Side-chain swaps in a minibinder against ParE

The target was the plasmid stabilization system protein ParE from Duganella sp. CF402.

Target sequence: MVPSGNGAPAKLVIHWSPQAKQALSDTLLRIDQQDPRTSRLVLQRLERVLAVLAVRPELGTQVSRTGFRRFFIPKTGHYIDYRILGDEILISKWRRLTRRRKN

Starting binder sequence: NKEIKELIDALLDLFLSILQLMQQDEEPTEKAEEYLEKMEEALKKLKKLKKKSGGKAKKFPAAYRFYVRLYQEGKARIKKRKSA

The predicted pose of the binder on its target:
């Protein structure tokens, strides 16, 4: 058995890269101009995802690089990319799910 | 509009820091209250910059109202913690 501590492990600290903060700000401001209630809902849904990831950071899907993970924000059409760095989480991207792009 | 961008970045940073603190039960509210005060100060500066621009930027009122709402969300979370 691999013990996970006292059954209520400390929550990881979440940091945002400057690029991810800028993208989040731009997105929320754009949505708020159209409907402030929608921007509030997006933020609340993001907050719930962050609370989950703070205790279960492994839940995101691994993406193209070792260590990068992706988690979709329900009902928003957006996702975050993040990395687990010891006892911290660094959110590196905030992105809207877009149509097909060249790979 | 470098000064406006810096204020907006700070407002988002401060709000996200309040959210992080409110997820940690052992943290006292004093730090979050400090961040909330800094948000209020940033909002006052942002409002003054809006007046200096002549109030012609249509996007600026929506941005200002959004960050006022974030301030109110932060305040409500701190108040709920203190009354628990």

All structures and binding outcomes here were computed, and none was measured experimentally.

1. When Arg77→His was introduced into the starting binder, the first working design, the predicted complex was weaker. Arg77, in binder helix 3, had formed a salt bridge with target Glu47. Histidine only grazed that residue, probably because it is shorter and mostly uncharged.

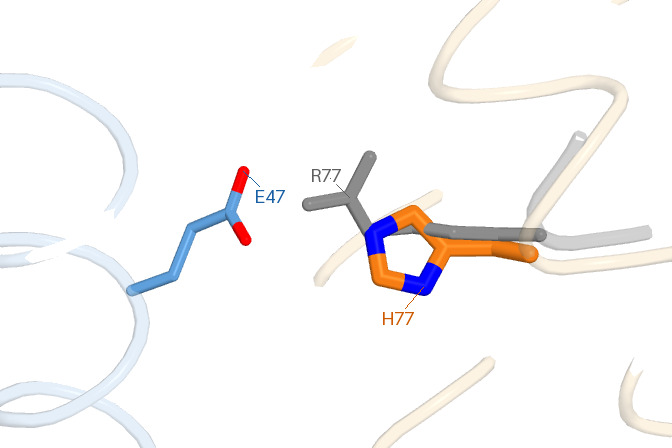
Arg77→His beside target Glu47, with the old side chain gray, the new one orange and target residues blue. Here and below, any dashes link polar atoms that lie close in one sampled model; a bond that most other predictions lack is treated as absent in the text.

2. The predicted outcome of Leu16→Ser with Phe66→Gln was a large loss of engagement. Leu16, in binder helix 1, had rested against target Trp16 and Lys21, and Phe66, in helix 3, against target Leu28, Leu29 and Asp32. The variant could not be placed reliably, perhaps because both hydrophobic contacts had been given polar side chains.

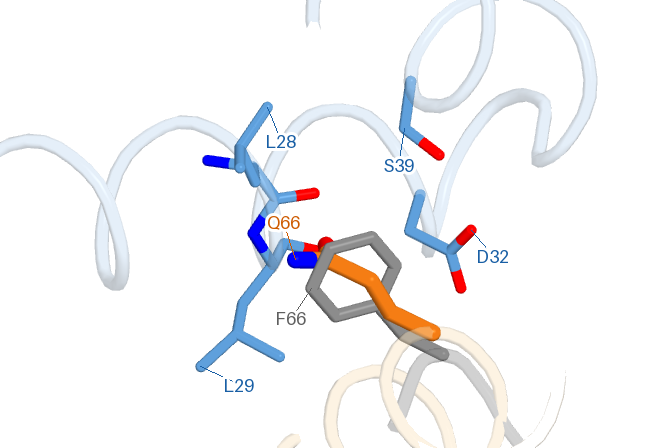
Phe66→Gln laid onto the earlier design's pose, with target Leu28, Leu29, Asp32 and Ser39.

3. The Leu16→Lys, Gln23→Val variant showed greatly reduced predicted binding. Its position on the target was uncertain. Lysine may have been repelled by target Lys21. Gln23, at the end of binder helix 1, had hydrogen-bonded to target Lys11 through its backbone, which valine could in principle also do.

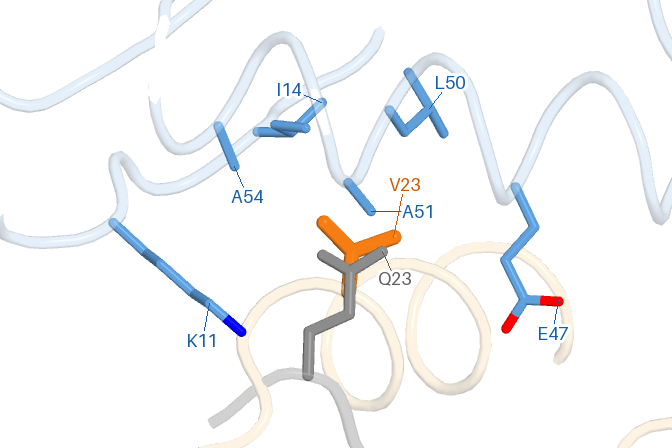
Gln23→Val with target Lys11, Ile14, Glu47, Leu50, Ala51 and Ala54.

4. With Phe15→Asp, Lys59→Arg and Arg69→Lys, the modelled complex was much weaker. No dependable binding arrangement emerged. Binder Phe15 had leaned on target Leu43, Lys59 had brushed target Gln33, and Arg69 had paired with target Asp32 while touching Pro36. Placing a carboxylate against a leucine seemed the harshest change, though it was not tested alone.

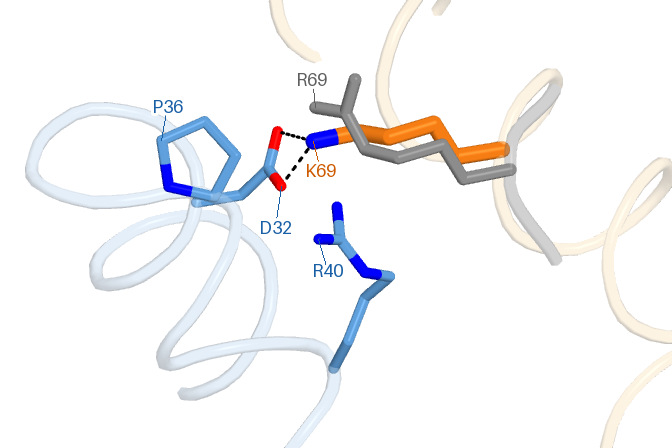
Arg69→Lys with target Asp32, Pro36 and Arg40.

5. For Phe66→Met, Tyr67→Glu and Glu73→Asp together, the computed outcome was a large loss. Methionine kept the target partners of Phe66. Position 67, however, lost its hydrogen bond to target Ser25 and its contact with Leu29, and position 73 lost its salt bridge to target Arg40. These helix 3 losses offered the likeliest explanation.

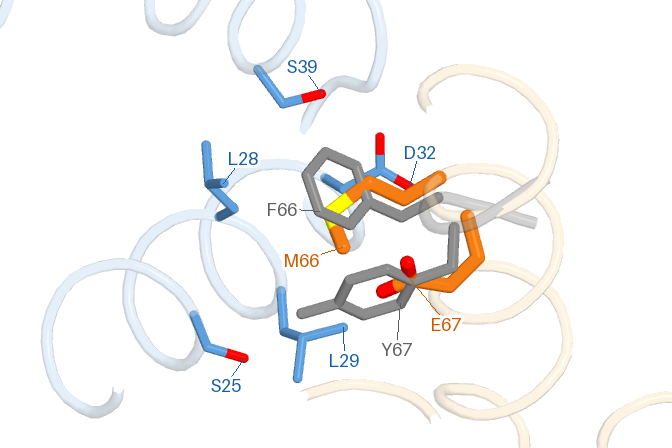
Phe66→Met and Tyr67→Glu with target Ser25, Leu28, Leu29, Asp32 and Ser39.

6. The Leu16→Met, Lys59→Tyr variant showed far poorer predicted binding. Methionine stayed against target Trp16 but traded Lys21 for Leu24, while tyrosine only skimmed target Asp26 and Leu29. Binder Gln20 also lost its contact with target Val13 and its hydrogen bond to the Ile14 backbone, suggesting that helix 1 had shifted.

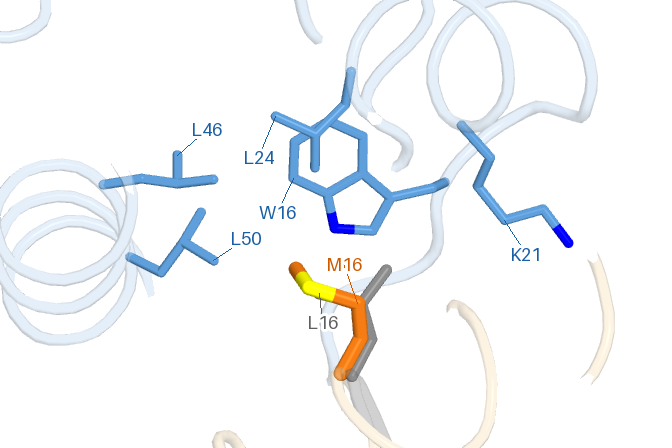
Leu16→Met with target Trp16, Lys21, Leu24, Leu46 and Leu50.

7. When Asp13→Tyr was introduced, the predicted complex was weaker. Asp13, in binder helix 1, had lain against target Lys21 and formed a salt bridge with it, whereas the neutral tyrosine hardly reached it. Binder Asp9 took up a salt bridge to that lysine, apparently without making up the difference.

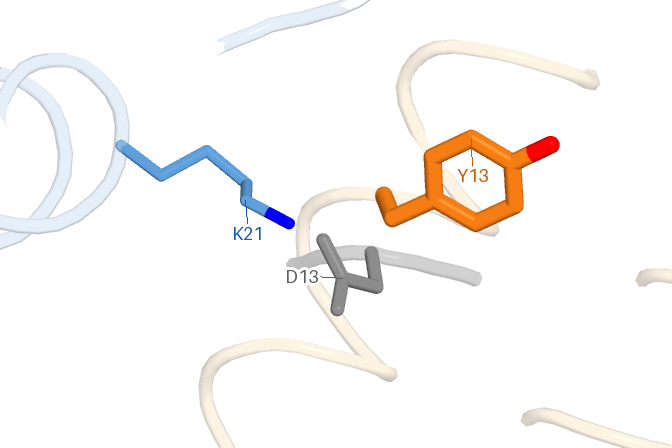
Asp13→Tyr beside target Lys21.

8. The outcome of Phe66→Leu with Arg77→Thr was a large predicted loss. Leucine still met target Leu28, Leu29 and Asp32, but threonine made no lasting target contact, and binder Leu16 came away from target Lys21. Losing the salt bridge to target Glu47 probably contributed, as in variant 1.

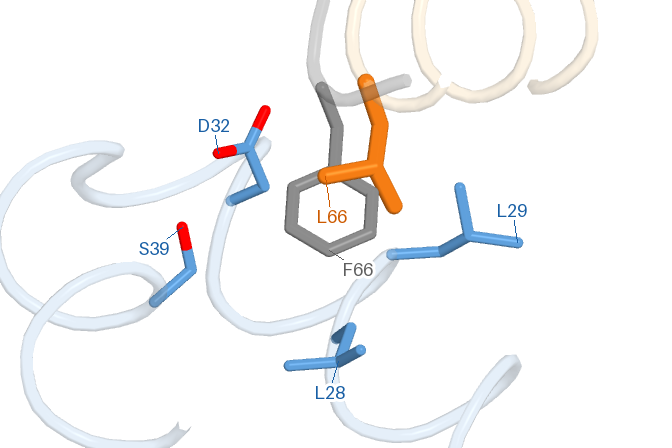
Phe66→Leu with target Leu28, Leu29, Asp32 and Ser39.

9. The Gln20→Ser, Ala62→Met variant showed improved predicted binding. Serine gave up target Val13 but kept the hydrogen bond to the Ile14 backbone, and methionine, in helix 3, met target Gln33 as alanine had. Binder Gln23 gained contact with target Leu50, and binder Glu73 with target Leu43. The pair may have allowed a closer fit, and both swaps entered the working design.

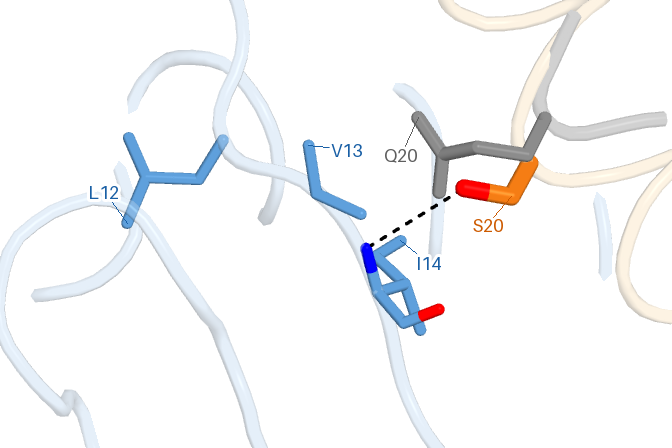
Gln20→Ser with target Leu12, Val13 and Ile14.

10. With Leu19→Glu, Gln23→Phe and Phe66→Ile, the modelled complex was much weaker. The variant found no trustworthy placement. Leu19, in binder helix 1, had lain against target Glu47, so glutamate risked repulsion. Phenylalanine may have crowded target Leu50 and Ala51, where Gln23 had sat, and isoleucine may have covered the Phe66 site poorly.

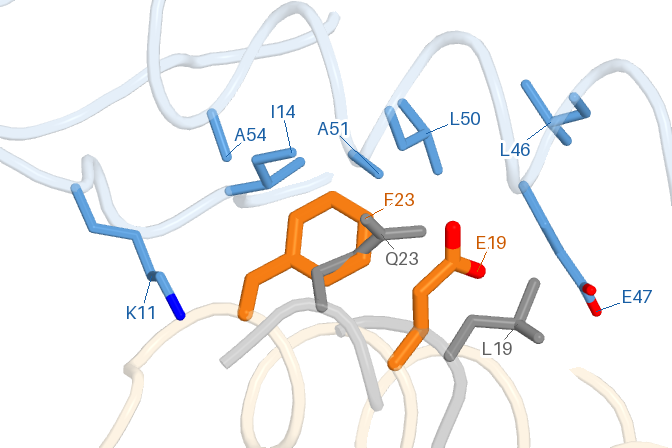
Gln23→Phe and Leu19→Glu with target Lys11, Ile14, Leu46, Glu47, Leu50, Ala51 and Ala54.

11. The computed outcome of Asp13→Gly was a loss. The salt bridge to target Lys21 disappeared, as did the contact between binder Glu73 and target Leu43. Since both a large and a tiny neutral residue had now fared worse here, the negative charge appeared to matter, although glycine can also loosen a helix.

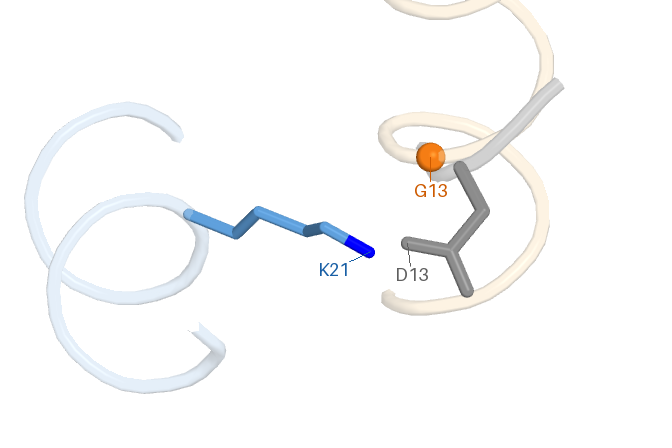
Asp13→Gly beside target Lys21.

12. The Leu12→Asn, Gln24→Ser variant showed sharply reduced predicted binding. In binder helix 1, asparagine replaced packing against target Lys21 and Ser25 with a hydrogen bond to Ser25. In the following loop, serine lost the hydrogen bond from Gln24 to the target Leu12 backbone and scarcely met target Lys11. Binder Glu73 again left target Leu43. The new hydrogen bond seemed poor compensation.

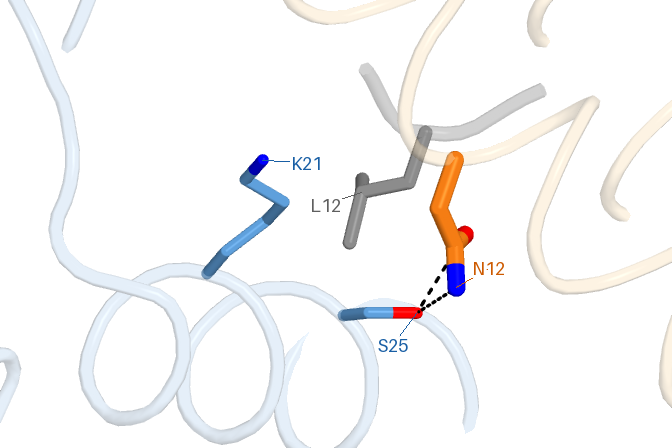
Leu12→Asn with target Lys21 and Ser25.

13. When Leu12→Met was introduced, the predicted complex was tighter. Methionine kept target Lys21 and Ser25 and also reached Leu24, so its longer, flexible side chain probably buried more hydrophobic surface. Binder Glu73 lost target Leu43 here too, suggesting that contact was dispensable. Met12 joined the working design.

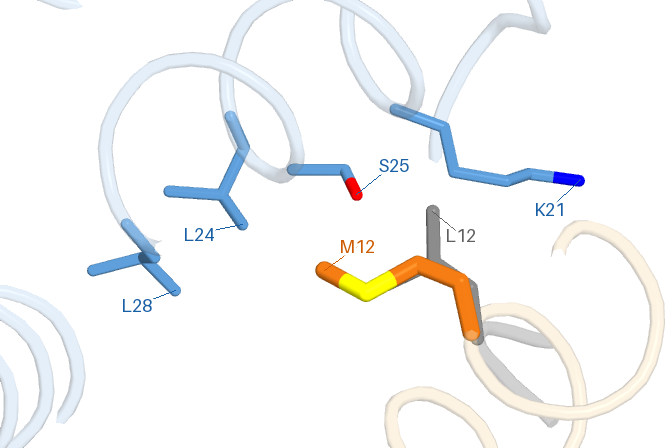
Leu12→Met with target Lys21, Leu24, Ser25 and Leu28.

14. The predicted outcome of Glu73→Asp was a loss. Glutamate had lain along target Arg40 and formed a salt bridge with it, but aspartate merely grazed target Leu43. Binder Arg77 also stopped packing against target Glu47. With the charge unchanged, the shorter reach was the probable cause.

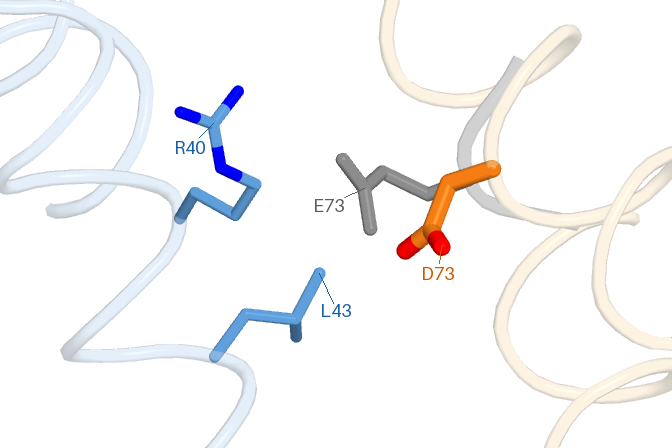
Glu73→Asp with target Arg40 and Leu43.

15. The Leu16→Arg, Phe66→Trp variant showed much weaker predicted binding. It could not be positioned with confidence. Arginine brought positive charge to the site beside target Trp16 and Lys21, and tryptophan may have been too bulky against target Leu28 and Leu29. Either could have been responsible.

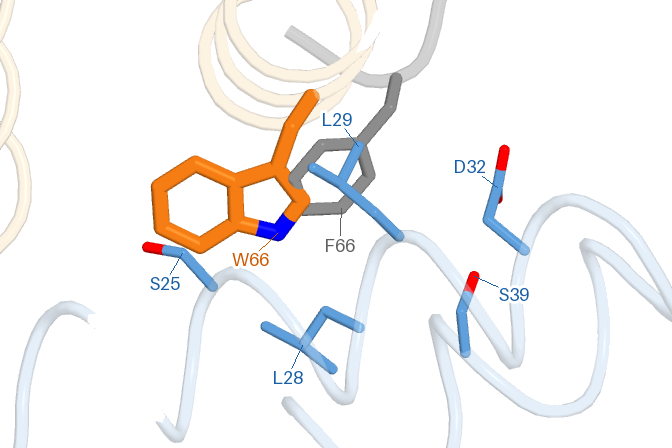
Phe66→Trp with target Ser25, Leu28, Leu29, Asp32 and Ser39.

16. With Leu19→Gln and Phe66→Leu, the modelled complex was weaker. Glutamine hydrogen-bonded to target Glu47 instead of packing against it, leucine kept the partners of Phe66, and binder Leu70 gained target Leu43. However, binder Ser20 lost its bond to the target Ile14 backbone, binder Gln23 left target Ala51, and binder Arg77 no longer packed against Glu47. These losses apparently outweighed the gains.

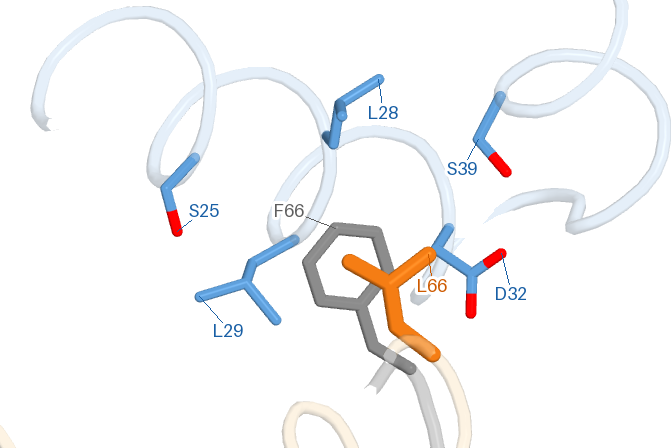
Phe66→Leu with target Ser25, Leu28, Leu29, Asp32 and Ser39.

17. The predicted outcome of Gln23→Leu, Lys50→Ile and Ala57→Asp was an improvement. Leucine kept the backbone hydrogen bond to target Lys11 and the contacts with Leu50 and Ala51, and added target Ile14. Binder positions 50, in helix 2, and 57, in a loop, made no sustained target contact before or after. Leucine's fit to this hydrophobic patch was a plausible cause, though indirect effects of the other swaps remained possible. All three were kept.

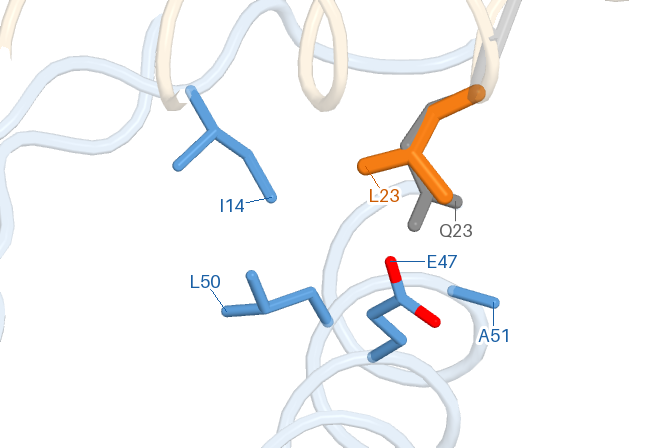
Gln23→Leu with target Ile14, Glu47, Leu50 and Ala51.

Variant 17 was the best design overall, carrying Leu12→Met, Gln20→Ser, Gln23→Leu, Lys50→Ile, Ala57→Asp and Ala62→Met. It was predicted to bind far better than the starting binder, with a confidently modelled interface.

Final binder sequence: NKEIKELIDALMDLFLSILSLMLQDEEPTEKAEEYLEKMEEALKKLKKLIKKSGGKDKKFPMAYRFYVRLYQEGKARIKKRKSA

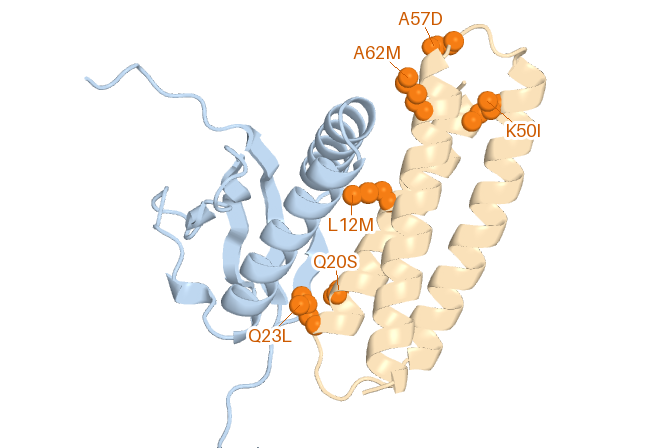
The whole final complex, with the target pale blue, the binder pale orange and side chains that differ from the start shown as orange spheres.

The predictions favored hydrophobic side chains along binder helix 1: Met12 against target Lys21, Leu24 and Ser25, Phe15 against Leu43, Leu16 against Trp16 and Lys21, Leu19 against Glu47, and Leu23 against Ile14, Leu50 and Ala51. Binder Ser20, Leu23 and Gln24 supplied hydrogen bonds to target residues 11 to 14. On helix 3, the favored design had Phe66 over target Leu28 and Leu29, Met62 at Gln33 and Tyr67 bonded to Ser25. Of these positions, only 12 was changed alone, so the other preferences were less certain.

The predictions also favored complementary charges with enough reach: binder Asp13 for target Lys21, Glu73 for Arg40, and Arg77 for Glu47, although Glu73 made only a packing contact in the final model. Binder Arg69 and Asp25 paired with target Asp32 and Lys11, but their contributions were not isolated. The changes to avoid, by these predictions, were neutralizing or shortening the side chains at binder positions 13, 73 and 77, and putting polar or charged residues at 12, 15, 16, 19 or 66. Every variant that replaced binder Leu16 or Phe66 fared worse, even with another hydrophobic residue, though always alongside other swaps.